The target is a STAS domain-containing protein from Amycolatopsis: MTERIPFTRSNRDGPALHPAVPLPRPSAENLLRVQRIRWNDDLLVIAAAGEIDLATAGRLEQALRGRLPAATVLDLSEVGFLGVAGLRVIESAAVRARAERRTTGVVAEARPVLRLLHLFGSETQIPVYRRLDHAILEVSNQ

The starting binder is an 82-residue minibinder: MKVIKGLTTPEQVRKEVEKLIDKGRKNFFIVVPKLDDDPEMAQLIDDLAEKYNYTLLSMPAILPNKDGNMVEYDAVGFSKKQ

This is the structural model for those sequences.
């Protein structure tokens, strides 16, 4: 009888919460990094790090382009600044998702980001979470 | 998709996972105590995924316990292989 925990080491195909894969640094001067992480056919996590403003919002928009799965989480926990251009991208995606009966959620940790989402996010009706694990579980239980 | 919490024993896990599979659920999560120090549970979860042809993904999940204290669990995602 094995005492090993093979699940932890053998069956992990995708990223857990924070992929450990080192990224090339071709965009070290860029203010925003965006990554699409598909957990399964029903769940997409889009992780962003840096600042989302007029100059960078297009990167976020590109990651949200196309048909989203049943559940999508925007992980902005490593985003230190969210401007109006970024909020408009998020709002547009949320409106489209809602029209297609898809669930979305946003994770944020920085106070300025939380404040902007709180002040204007009620119009988009996107749930805001403080932790990625909570967001994933809540959008998955819809 | 479903998320089942409060599973603490292998018997509970097997019962709930097989129930979801019998209902035809292709994607679901279970929330269990940390598997690092529970090889019996980890082996059961591996065995269930292999038996029913599911891929496993996991993440830590910090949730309140019965006493309201925040405790780290493992959230294990089952995804049906195609």
């Amino acid at each position: 009888m094995t005492e090993r925990i093979p699940f932890t080491r053998s069956n992990r195909d995708g990223p857990a919460l924070h992929p450990a894969v080192p990224l090339p640094r071709p965009s070290a001067e860029n203010l925003l990094r965006v990554q699409r992480i598909r957990w399964n056919d029903d769940l997409l996590v889009i992780a962003a790090a840096g600042e989302i403003d007029l100059a960078t919002a297009g990167r976020l928009e590109q990651a949200l382009r196309g048909r989203l799965p049943a559940a999508t989480v925007l992980d902005l926990s490593e985003v230190g600044f969210l401007g109006v251009a970024g909020l408009r991208v998020i709002e547009s995606a949320a409106v489209r998702a809602r029209a297609e009966r898809r669930t979305t959620g946003v994770v944020a940790e920085a106070r300025p980001v939380l404040r902007l989402l709180h002040l204007f996010g009620s119009e988009t009706q996107i749930p805001v979470y403080r932790r990625l694990d909570h967001a994933i579980l809540e959008v998955s239980n819809q | 998709m479903k998320v089942i919490k409060g599973l603490t024993t292998p018997e509970q896990v097997r019962k709930e996972v097989e129930k979801l599979i019998d209902k035809g659920r292709k994607n679901f999560f279970i929330v269990v105590p940390k598997l690092d120090d529970d090889p019996e549970m980890a082996q059961l979860i591996d065995d269930l995924a292999e038996k029913y042809n599911y891929t496993l993904l996991s993440m830590p999940a910090i949730l309140p316990n019965k006493d309201g204290n925040m405790v780290e669990y493992d959230a294990v995602g089952f995804s049906k292989k195609q």

The site combines a target helix bearing D133, H134, I136, L137 and S140, a strand region around W39 and L43, and nearby loops, including the N-terminal stretch around F7. The binder presents mainly its strands: V3, F29, M59 and A75 meet L137, while F29, L57 and M59 meet W39. Polar contacts come from N27 and the backbones of V3 and I62.

All structures and binding outcomes here are computational predictions, and none has been measured. Each mutant is built on the baseline, the best design up to that point, and compared with it. Mutations always refer to the binder.

## Mutant 1: N27->M

The predicted interface for N27->M is worse than the baseline's. N27, on the binder's second strand, rests against target N40 and hydrogen-bonds to D42. With methionine, the binder cannot be placed reliably. A plausible reason is that this polar edge needs a hydrogen-bond donor, which the methionine side chain lacks. N27 stays.

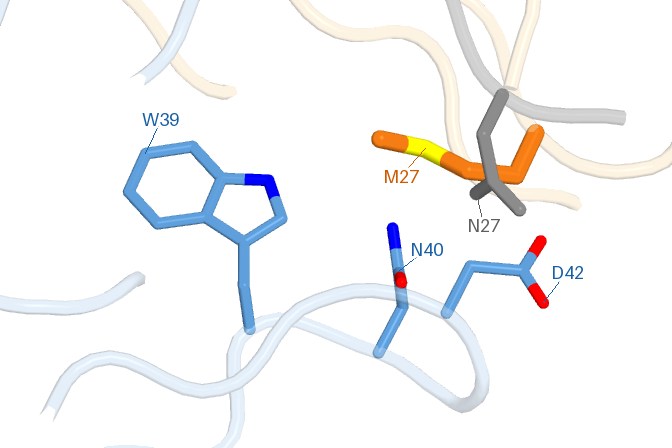
N27->M near target W39, N40 and D42, with the old side chain in gray, the new one in orange and target residues in blue. In every panel, a dashed line is a polar contact in that particular model; the text follows the consensus of the predictions, so the two can differ.

## Mutant 2: M59->F

Predicted affinity improves with M59->F. On the third strand, methionine lies against target W39, D133, I136 and L137. Phenylalanine keeps all of these and also reaches L17. A broad, rigid ring probably fills this largely hydrophobic space better than a flexible chain. F59 joins the baseline.

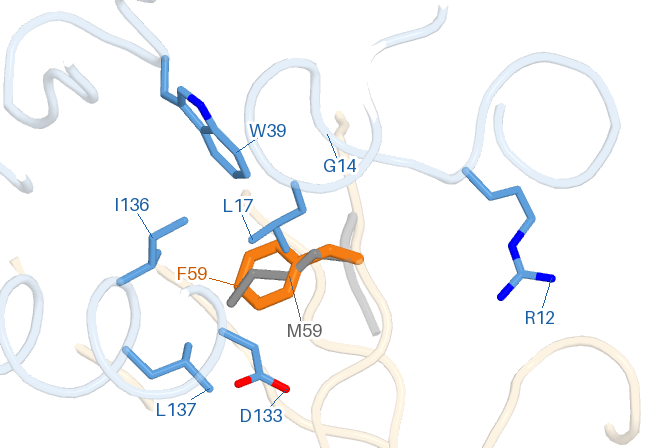
M59->F among target L17, W39, D133, I136 and L137.

## Mutant 3: A42->P/D46->E/P60->N

The computed effect of A42->P/D46->E/P60->N is strongly unfavorable. In the second helix, A42 touches target T8, while D46 lies against P6 and F7 and hydrogen-bonds to the F7 backbone. P60, on the third strand, touches H18. The mutant has no dependable docking arrangement. Proline could distort the helix, glutamate could overshoot the hydrogen bond, and losing P60 could loosen the strand, but these effects cannot be separated. None is kept.

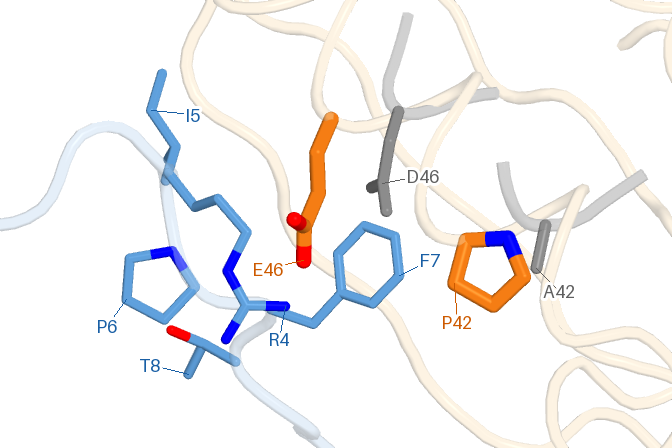
D46->E and A42->P beside target R4, I5, P6, F7 and T8.

## Mutant 4: E50->R

E50->R is predicted to make a much poorer binder. E50, also in the second helix, forms a salt bridge with target R4. After the swap, the position of the binder becomes uncertain. Reversing the charge likely turns an attraction into repulsion between arginines. The baseline retains E50.

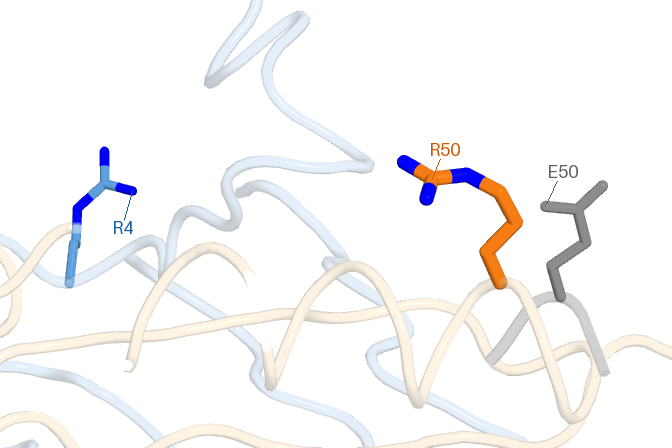
E50->R next to target R4.

## Mutant 5: I62->T

With I62->T, the modelled interface is better than the baseline's. This third-strand isoleucine leans on target R131, and its backbone hydrogen-bonds to D133 and H134. Threonine preserves those backbone bonds and adds a hydrogen bond to R131, although binder D46 loses touch with P6. Threonine keeps the branched shape that suits a strand, and its hydroxyl seems a better match for a charged neighbor. T62 is adopted.

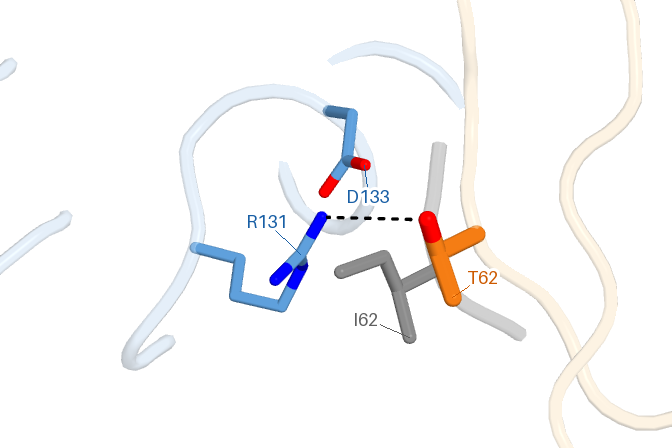
I62->T with target R131 and D133.

## Mutant 6: K2->R/A61->T

Expected affinity rises with K2->R/A61->T. Position 2, on the first strand, only grazes target S140 and N141 with either side chain. A61 has little contact with D133 and L137, whereas T61 sits against both and hydrogen-bonds to D133. Elsewhere, the backbone bond from binder T62 to D133 disappears, as does binder L63's packing against L137. The new hydroxyl is the likelier source of the gain, though it is not tested alone. Both mutations carry forward.

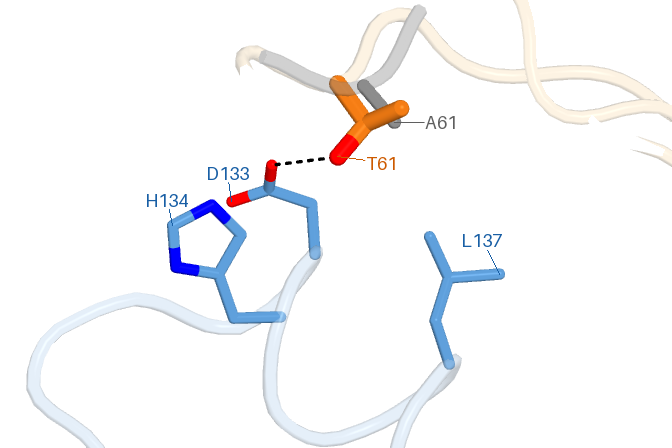
A61->T facing target D133, H134 and L137.

## Mutant 7: D36->F

D36->F has an unfavorable predicted effect on binding. D36 sits in a binder loop and just brushes target T8; phenylalanine finds no lasting partner. Such a small contact change explains little, although an exposed hydrophobic ring may suit this loop poorly. D36 remains.

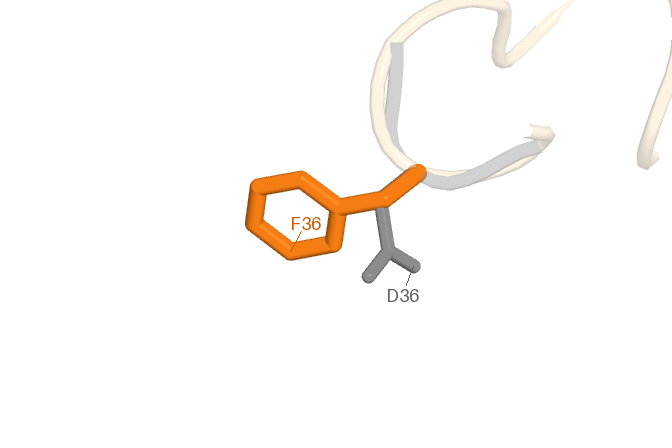
D36->F, with the old binder laid onto the new pose and no target residue close enough to draw.

## Mutant 8: M1->P/L35->K

M1->P/L35->K is expected to leave a far weaker binder. M1 rests on target D42 and S140, but proline only skims N141. In its loop, L35 lightly touches T8, and lysine makes no consistent contact. The binder shifts: its R2 gains a backbone hydrogen bond to N141, while F29 loses target W39. That disturbed hydrophobic packing may explain the drop, and either mutation could cause it. Both are discarded.

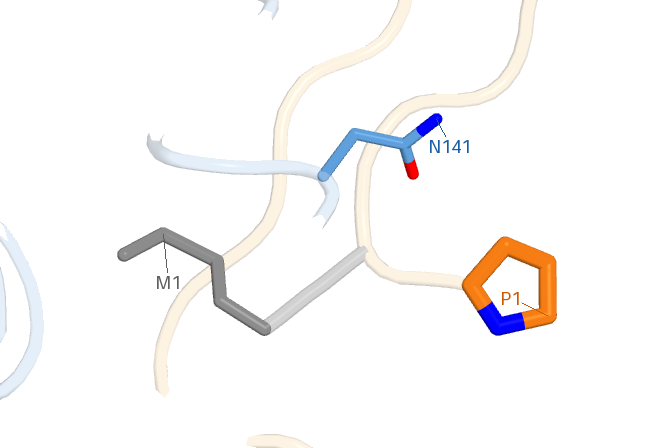
M1->P near target N141, with the old binder laid onto the new pose.

## Mutant 9: N27->Y/S58->K

The interface computed for N27->Y/S58->K falls below the baseline's. Tyrosine trades asparagine's hydrogen bond to target D42 for one to S140 and lies against W39 and D42. Third-strand position 58 has no regular partner before or after. As the binder moves, T62 regains its backbone bond to D133 and S79 meets W39 and N40. However, M1 loses D42, F29 loses L43, and K5 loses its salt bridge to E138. The bulky ring may force a worse overall fit, though K58 could contribute. Neither is kept.

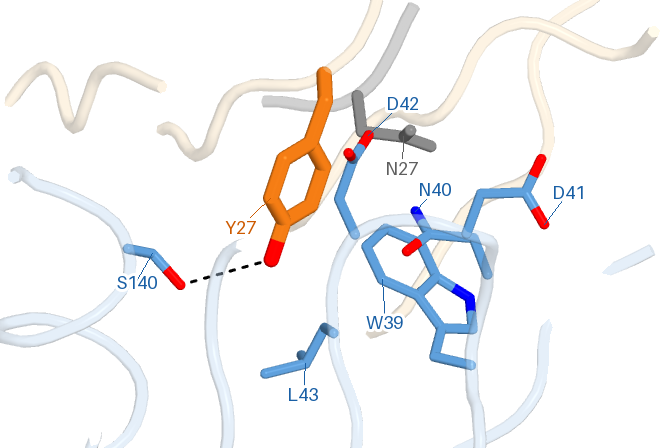
N27->Y among target W39, N40, D42, L43 and S140.

## Mutant 10: F29->M

Predicted affinity falls sharply with F29->M. From the second strand, F29 contacts target W39, L43, I136, L137 and S140, bridging the target's strand and helix. Methionine yields no trustworthy model of the complex. It is hydrophobic too, so the ring's size and shape probably matter, echoing the reverse swap at position 59. F29 stays.

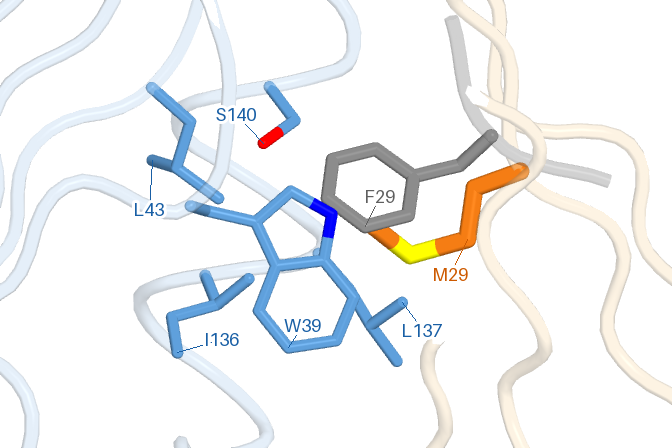
F29->M surrounded by target W39, L43, I136, L137 and S140.

## Mutant 11: L57->K/L63->Y

The modelled effect of L57->K/L63->Y is favorable. Both lie on the third strand. L57 touches target G14 and W39; lysine still lies along W39 and also hydrogen-bonds to its backbone, as a long carbon chain with a polar tip can. L63 scarcely reaches H134, while tyrosine settles against H134 and L137. The binder repositions, gaining a backbone-to-backbone bond from M1 to Q142 and restoring T62's backbone bond to D133. Either mutation could be helping, and both enter the baseline.

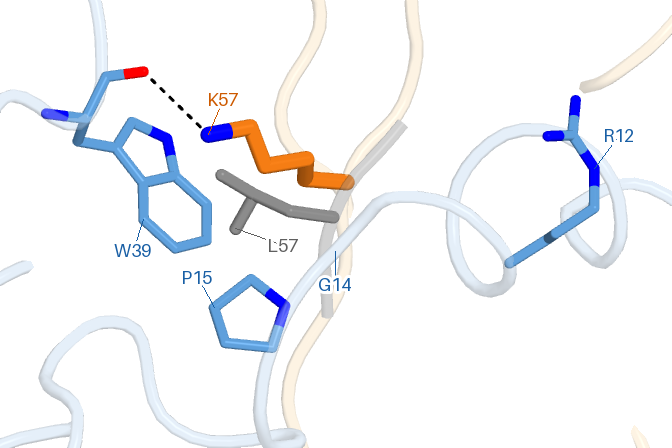
L57->K beside target R12, G14, P15 and W39.

## Mutant 12: N27->S/S79->K

N27->S/S79->K is predicted to give a much poorer binder. Serine hardly reaches target D42, giving up asparagine's hydrogen bond and its contact with N40. On the fourth strand, S79 only grazes N40, while lysine forms a salt bridge with D42. The binder shifts, and the new charge pair evidently does not rescue it. Every mutant replacing N27 has lost that residue's bond to D42 or a reliable placement, suggesting that asparagine's length and amide both matter. The baseline is unchanged.

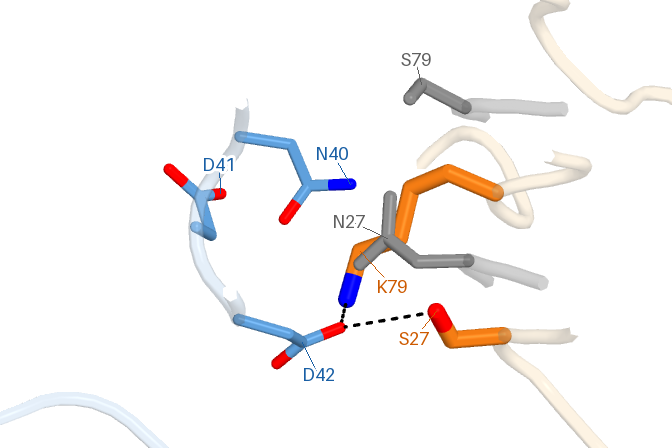
N27->S/S79->K near target N40, D41 and D42.

## Mutant 13: A42->K

The predicted interface for A42->K is about equal to the baseline's. Neither side chain at this helix position now holds a target contact. The binder moves, losing M1's backbone bond to Q142, L35's contact with F7 and D46's with P6, without a clear net cost. The position appears to tolerate lysine, but with no gain, A42 is retained.

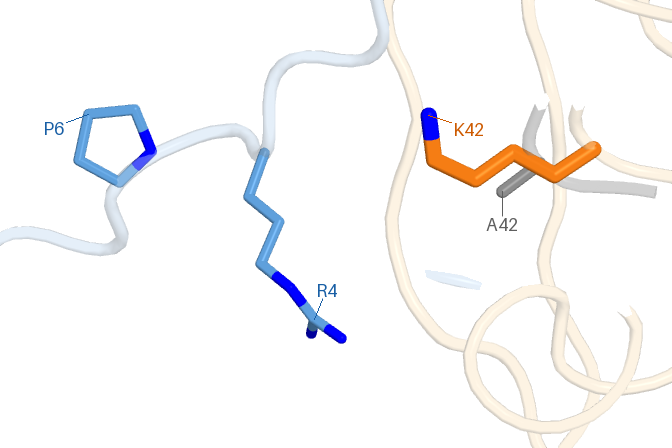
A42->K in the vicinity of target R4 and P6.

## Mutant 14: L20->A/M70->E/G77->S

Computed affinity improves with L20->A/M70->E/G77->S. None of the original residues has a persistent target contact, and A20, in the first helix, has none either. On the fourth strand, E70 now forms a salt bridge with target R131, and S77 touches and hydrogen-bonds to W39. Binder S79 gains a hydrogen bond to N40, while T62 again loses its backbone bond to D133. The added polar pairings plausibly explain the gain, although no single mutation can be credited. All three are kept.

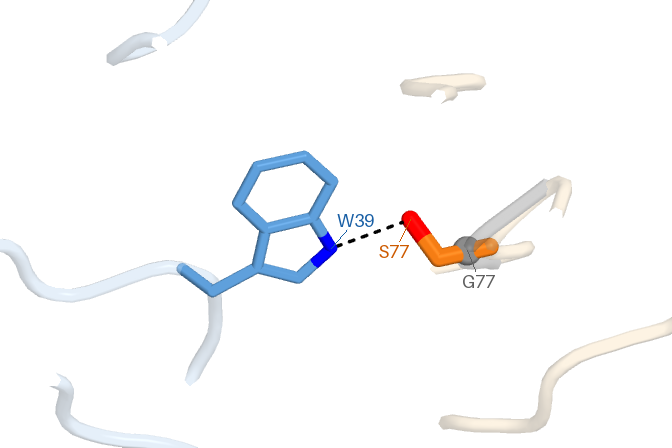
G77->S against target W39.

## Mutant 15: M1->P/K5->E

M1->P/K5->E has a strongly unfavorable predicted effect. P1 gives up target D42 and S140 and merely brushes E78. K5, in a binder loop, has a salt bridge with E138; glutamate loses it and only skims target Q35. The binder shifts, separating V31 from L137 and breaking S79's bond to N40. Repulsion from E138 is a reasonable suspect, but so is proline, present in both poorly performing mutants at position 1. Neither mutation is adopted.

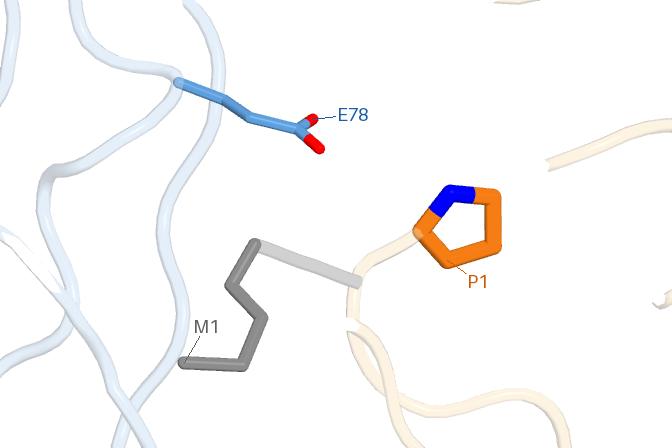
M1->P near target E78, with the old binder laid onto the new pose.

## Mutant 16: D36->Q/T61->K

D36->Q/T61->K is expected to produce a far weaker binder. In this baseline, D36 forms a salt bridge with target R9, which neutral glutamine loses. K61 lies against D133 and L137 but lacks threonine's hydrogen bond, and no salt bridge replaces it despite the opposite charges. Binder K5, F29 and V31 also lose E138, L43 and L137, respectively. Lysine may be too long here, though the lost R9 pairing could matter as well. Both mutations are dropped.

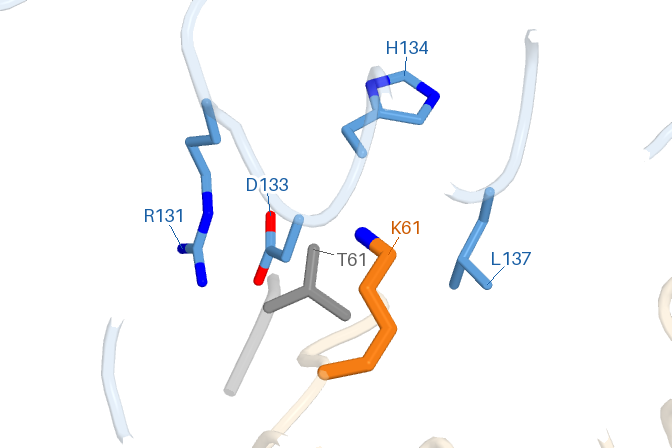
T61->K beside target R131, D133, H134 and L137.

## The resulting design

The best design is mutant 14, which carries K2->R/L20->A/L57->K/M59->F/A61->T/I62->T/L63->Y/M70->E/G77->S. It is predicted to bind far better than the starting binder, with a confidently modelled interface.

Its sequence is: MRVIKGLTTPEQVRKEVEKAIDKGRKNFFIVVPKLDDDPEMAQLIDDLAEKYNYTLKSFPTTYPNKDGNEVEYDAVSFSKKQ

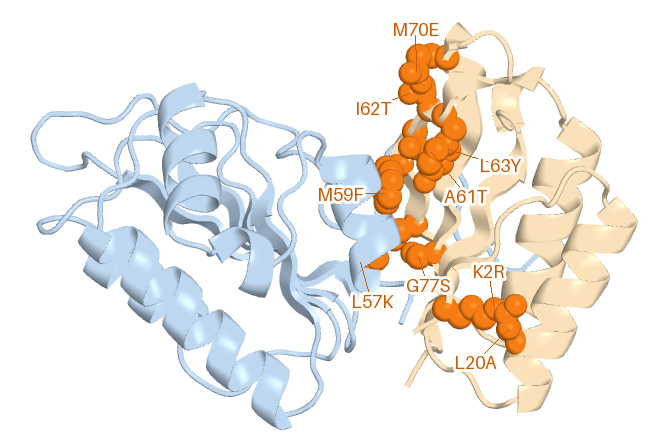
The whole final complex, with the target in pale blue, the binder in pale orange and side chains that differ from the start as orange spheres.

## What this target wants

The predictions favor a hydrophobic center over target W39, L43, I136 and L137. Phenylalanine outperforms methionine at both binder positions 29 and 59, and V3, V31 and A75 add smaller nonpolar contacts with L137. Binder L35, I45, L56 and V76 form a second patch around target F7.

Around that center, the predictions favor polar side chains of suitable length: asparagine at 27 for target D42 and threonine at 62 for R131. T61 for D133, K57 and S77 for W39, aromatic Y63 for H134, and E70 for R131 also fit, although each arrived alongside other mutations. Complementary charges appear useful, with binder K5 facing E138 and D36 facing R9.

The changes to avoid, on these predictions, are removing the ring at 29, replacing N27 or D36, and putting arginine at 50 near target R4. Proline at 1, glutamate at 5 and lysine at 61 are also suspect, though only tested in combinations. A new hydrogen bond or salt bridge does not guarantee better predicted binding, especially when the binder shifts and gives up contacts it already has.